# Nanobody mutations at the surface of Aquifex aeolicus ThiD

A helix-borne tyrosine, grouped with isoleucines in a largely nonpolar patch, stood out in an otherwise lysine-rich site on the target, hydroxymethylpyrimidine/phosphomethylpyrimidine kinase (ThiD) from Aquifex aeolicus. All structures and changes in binding described here were computed, and none was checked by experiment.

Target sequence: MIALSIAGFDNSGGAGTLADIRTFKHFGIYGVAVITALAVQNTQKVYEVFPIPPDVVKEELKAIFEDFPIKGVKIGMLANKEIAEVVYETLKSKKTNFIVLDPVFRSKSGRELLSEEGVEFLKSEFIKIVDLITPNVPEAEILCGEEIKSLEDVKNCAQKIYSLGAKSVLIKGGHLKGNYAIDILYDGKSFYEFKAPKIAGKTPRGTGCVYSSAILANYLRHKDLIKAIKTAKDFITEAIKNSKKLGKGYEIMDF

Starting nanobody sequence: EVQLVESGGRLVRTGGSLRLSCAASGFTFDIYAMGWFRQAPGKEREVVALIYRNAGETMHADFVKGRFTISRDNAKNTVYLQMNSLKPEDTAVYYCAADHEGWFFFHWGQGTQVTVSS

Numbering runs sequentially along each chain, without an antibody scheme. In the starting model, the binder's CDR3 covered the patch around target Tyr211, while CDR2 lay against target Glu141 and the loops carrying Lys149 and Leu176. Each round modified the best design so far, the incumbent.

## Round 1: R53V+F106H

Binder Arg53 in CDR2 touched target Pro138 and formed a salt bridge with Glu141, while Phe106 in CDR3 rested against target Lys108. The double mutant ranked far worse and was dropped. It could not be placed reliably on the target. Losing the salt bridge may have contributed, but the mutations were not separated.

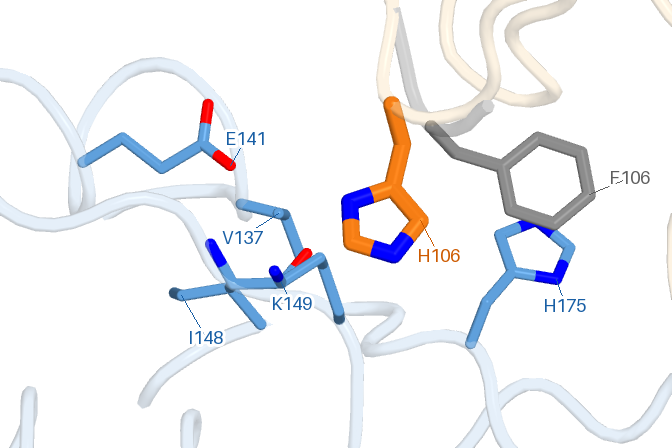
F106H, with the old binder laid onto the new pose, showing the old side chain in gray, the new in orange, and target residues including Glu141 and His175 in blue. Here and below, any dashes link polar atoms that lie close in one sampled model; the text counts only contacts that most of the models share.

## Round 2: I51L+F106S

Ile51 in CDR2 only grazed target Leu176, and binder Phe106 lay against target Lys108. This pair underperformed heavily in silico, leaving the starting design in place. No dependable model of the complex emerged, so contacts could not explain the result.

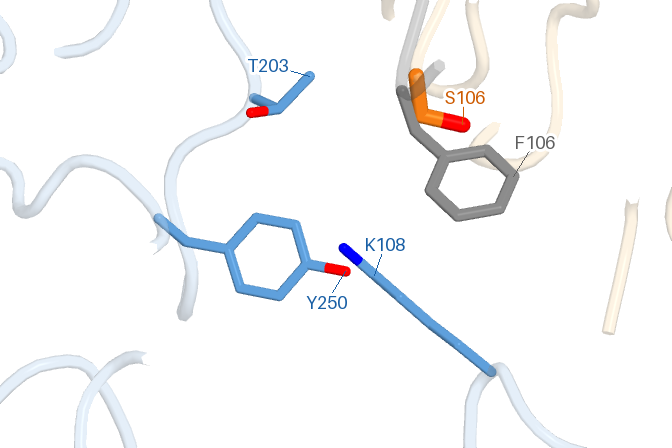
F106S with target Lys108, Thr203 and Tyr250.

## Round 3: N54S+F106D

Asn54 in CDR2 hydrogen-bonded to target Glu141 and touched Glu147 and Lys149. It was mutated together with binder Phe106, the neighbor of target Lys108. The variant ranked better and became the incumbent.

Ser54 kept only the Lys149 contact, while Asp106 formed a salt bridge with Lys108. A carboxylate plausibly suited that lysine better than a phenyl ring, although neither mutation could be credited alone.

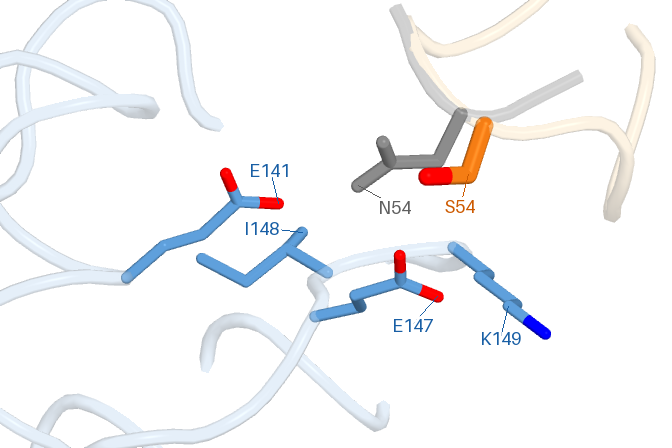
N54S with target Glu141, Glu147, Ile148 and Lys149.

## Round 4: H100W

His100 in CDR3 leaned on target Lys108. Tryptophan ranked about level with it and was not kept. The larger ring also reached target Ser107 and Pro138, but binder Leu50 and Met59 lost touch with target Lys177, perhaps offsetting the gain.

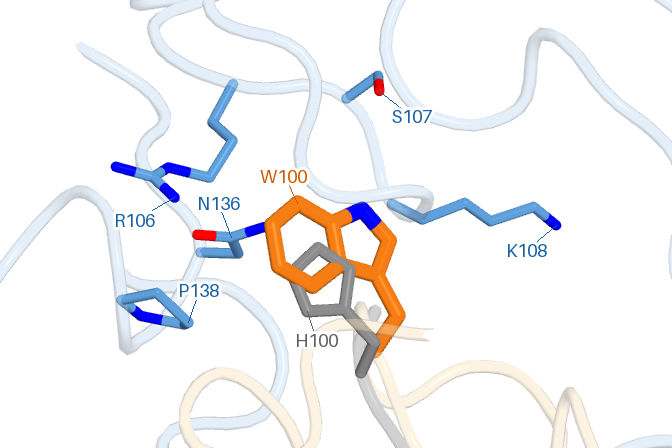
H100W beside target Ser107, Lys108 and Pro138.

## Round 5: W103M

Trp103 in CDR3 lay against the target's helical residues Thr207, Tyr211, Lys233, Ile236 and Ile240, with a backbone hydrogen bond to Ile199. Methionine left the ranking essentially unchanged, and tryptophan stayed. Met103 still met Thr207, Tyr211 and Ile240, suggesting that a smaller nonpolar side chain could cover the core of this patch.

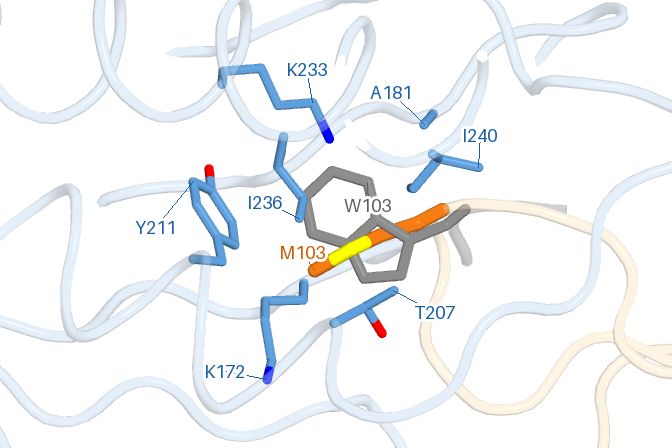
W103M among target Thr207, Tyr211, Ile236 and Ile240.

## Round 6: Y52E

Tyr52 in CDR2 spanned two target loops, touching Ile148, Lys149, Ser150 and Leu176 and hydrogen-bonding to the backbones of Leu151 and Gly174. The mutant ranked worse and was set aside.

Glu52 hydrogen-bonded to target His175 and the Leu176 backbone, but the pose shifted and binder Arg53 lost its salt bridge to target Glu141. Glutamate probably could not replace a ring that engaged both loops.

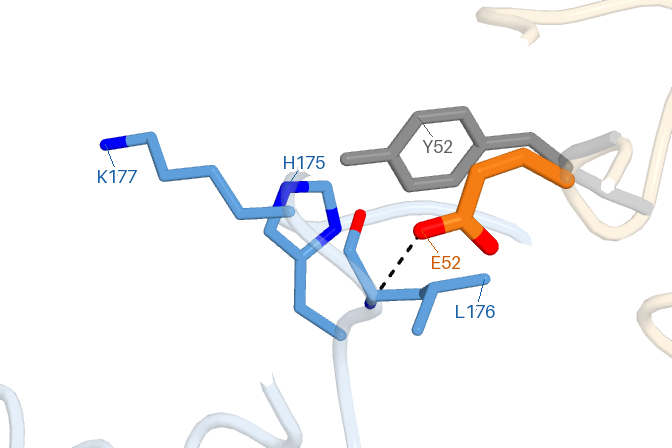
Y52E, with the old binder laid onto the new pose, beside target His175, Leu176 and Lys177.

## Round 7: W103F

Binder Trp103, still seated against target Tyr211, Ile236 and Ile240, was changed to phenylalanine. This variant outperformed the incumbent in silico and replaced it.

Phe103 retained those contacts and the one with target Thr207, exchanged Lys233 for Lys172, and lost the backbone bond to Ile199. Its compact ring may have fitted more comfortably than tryptophan while filling the patch more fully than methionine.

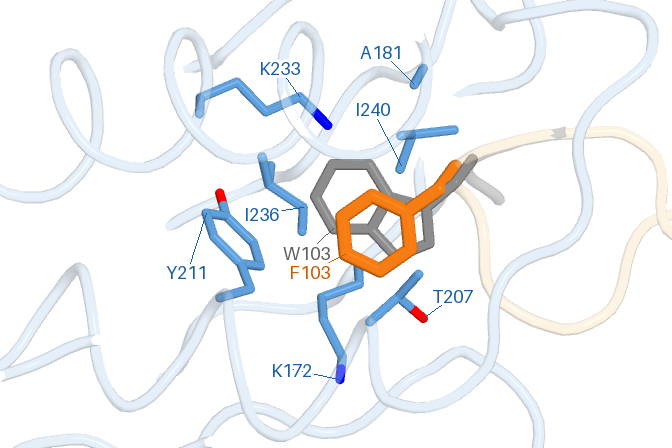
W103F among target Lys172, Thr207, Tyr211, Ile236 and Ile240.

## Round 8: A55R

Ala55 in CDR2 made only glancing contact with target Lys149. Arginine ranked far worse and was discarded. The model gave no trustworthy placement, so the cause was uncertain, although a long, positive side chain may have been unwelcome near that lysine.

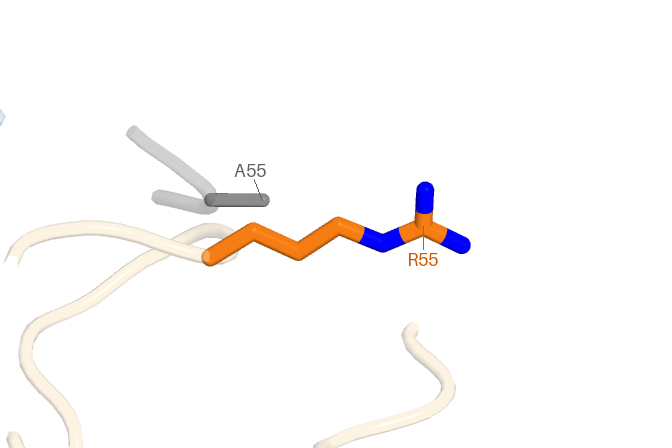
A55R, with no target residue close enough to be drawn.

## Round 9: A55G

Binder Ala55, at the fringe of target Lys149, lost its methyl group. The glycine variant ranked better and was carried forward.

Gly55 itself hardly met the target, but neighboring Ser54 gained a hydrogen bond to target Glu141 and a contact with Glu147. Glycine permits backbone angles that alanine and arginine disfavor, which may have let CDR2 settle more closely.

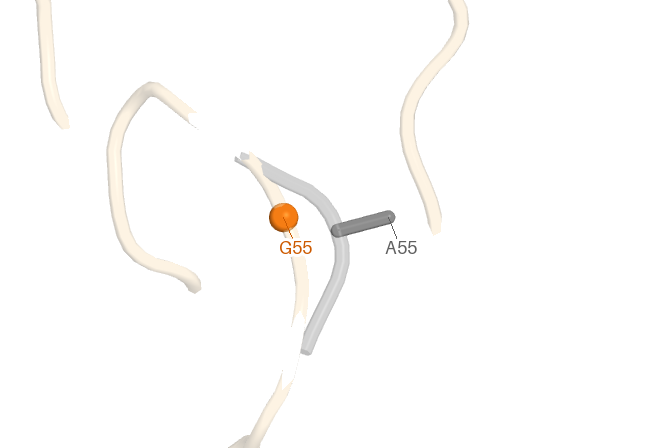
A55G, with no target residue near enough to appear.

## Round 10: M59Y+F103Y

Met59 in CDR2 touched target Leu176, and binder Phe103 occupied the patch around target Tyr211. Together the tyrosines underperformed slightly in silico, and neither was retained.

Tyr59 contacted target Lys177 and Gly178. Tyr103 hydrogen-bonded to target Asp183 and, through its backbone, to Ile199, but left Thr207 and Ile236. Burying a hydroxyl may have cost more than these bonds returned, though either mutation could have been responsible.

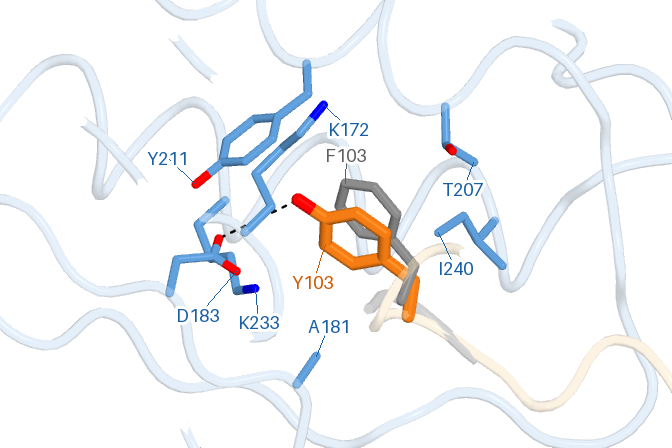
F103Y with target Ala181, Asp183, Tyr211 and Ile240.

## Round 11: M59W+H100Y

Binder Met59 lay against target Leu176, and binder His100 against target Lys108. Changing both gave a design that ranked better and took over as incumbent.

Trp59 covered target Lys177 and Gly178, while Tyr100 reached from target Lys108 to Pro138. Binder Tyr32 also regained a hydrogen bond to the Lys108 backbone. Aromatic rings often sit well against proline and the aliphatic part of lysine, a plausible benefit that could not be assigned to either mutation alone.

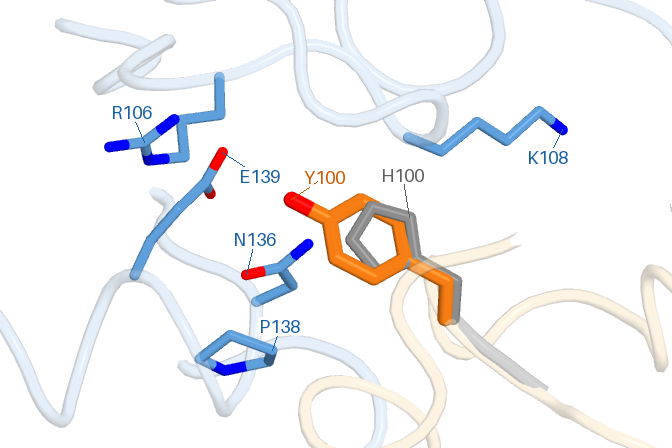
H100Y beside target Lys108, Asn136 and Pro138.

## Round 12: Y100N+F104T

Binder Tyr100 bridged target Lys108 and Pro138, and Phe104 in CDR3 nestled against target Thr203, Pro204, Thr207 and Ile240. The pair ranked worse, so the incumbent stood.

Asn100 scarcely reached the target, and Thr104 met only target Ile199 and Ile240. Reduced aromatic packing was the likely cause, with each position's share unresolved.

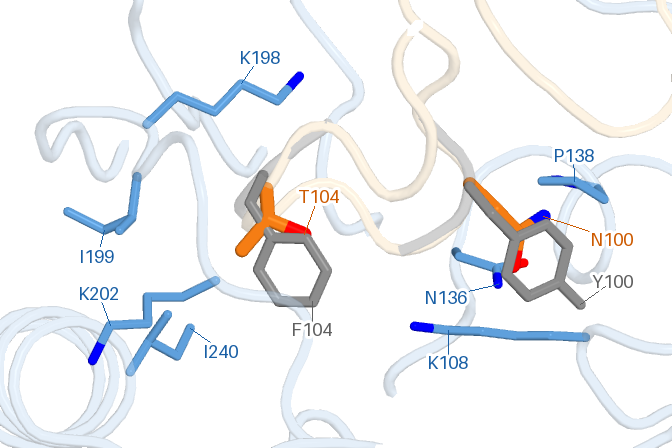
Y100N+F104T with target Lys108, Pro138, Ile199 and Ile240.

## Round 13: W59L

Binder Trp59 rested on target Lys177 and Gly178. Leucine performed comparably in silico and was not adopted. Leu59 touched target Leu176 instead, as methionine had, so this loop apparently accepted different nonpolar shapes. That tolerance suggested, without proving, that Tyr100 mattered more in round 11.

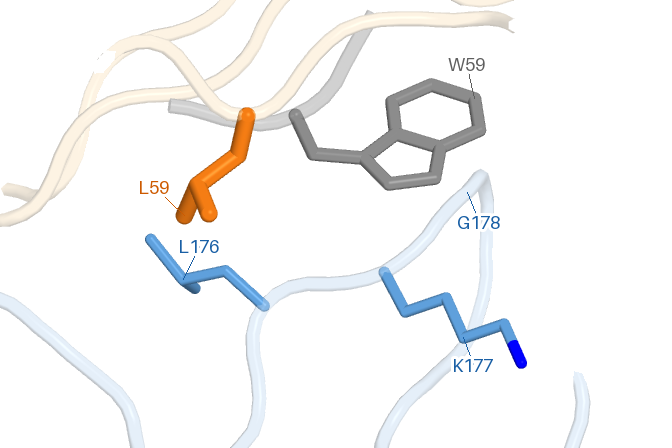
W59L with target Leu176, Lys177 and Gly178.

## Round 14: Y100D

Binder Tyr100, lying across target Lys108 and Pro138, was replaced with aspartate. The mutant underperformed in silico, and tyrosine was kept.

Asp100 formed a salt bridge with Lys108 but lost Pro138, and binder Tyr32 and Ser54 lost their hydrogen bonds to the target. With binder Asp106 already paired to that lysine, another charge probably offered less than the ring had.

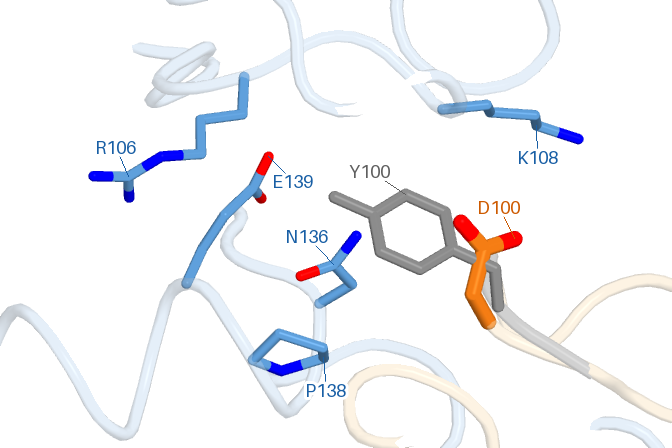
Y100D beside target Arg106, Lys108 and Pro138.

## The design carrying N54S+A55G+M59W+H100Y+W103F+F106D

The round 11 design was the best overall. It ranked far better than the start, and its interface was predicted with confidence.

Final sequence: EVQLVESGGRLVRTGGSLRLSCAASGFTFDIYAMGWFRQAPGKEREVVALIYRSGGETWHADFVKGRFTISRDNAKNTVYLQMNSLKPEDTAVYYCAADYEGFFFDHWGQGTQVTVSS

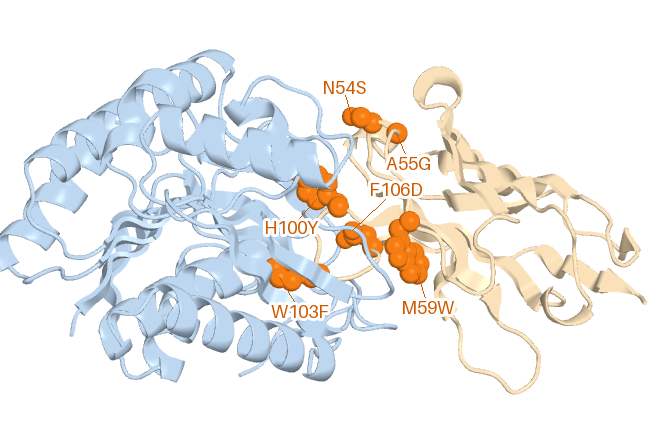
The whole final complex, with the target in pale blue, the binder in pale orange and side chains differing from the start as orange spheres.

## What the predictions favored

In the binder's CDR3, the predictions favored phenylalanines at 103 and 104 against the patch around target Tyr211 and Ile240, and tyrosine at 100 across target Lys108 and Pro138. Binder aspartates at 99 and 106 paired with target Lys198 and Lys108, respectively, although neither was tested alone.

In CDR2, they favored Tyr52 between the target's loops, Arg53 and Ser54 facing target Glu141, and glycine at 55. Position 59 accepted either tryptophan or leucine.

The clearest changes to avoid were arginine at 55 and acidic replacements for the tyrosines at 52 and 100. Removing binder Arg53, shrinking Phe104 and adding a hydroxyl at 103 were suspect only from paired mutations. Where a ring already fitted well, trading its packing for a new polar contact did not improve predicted binding.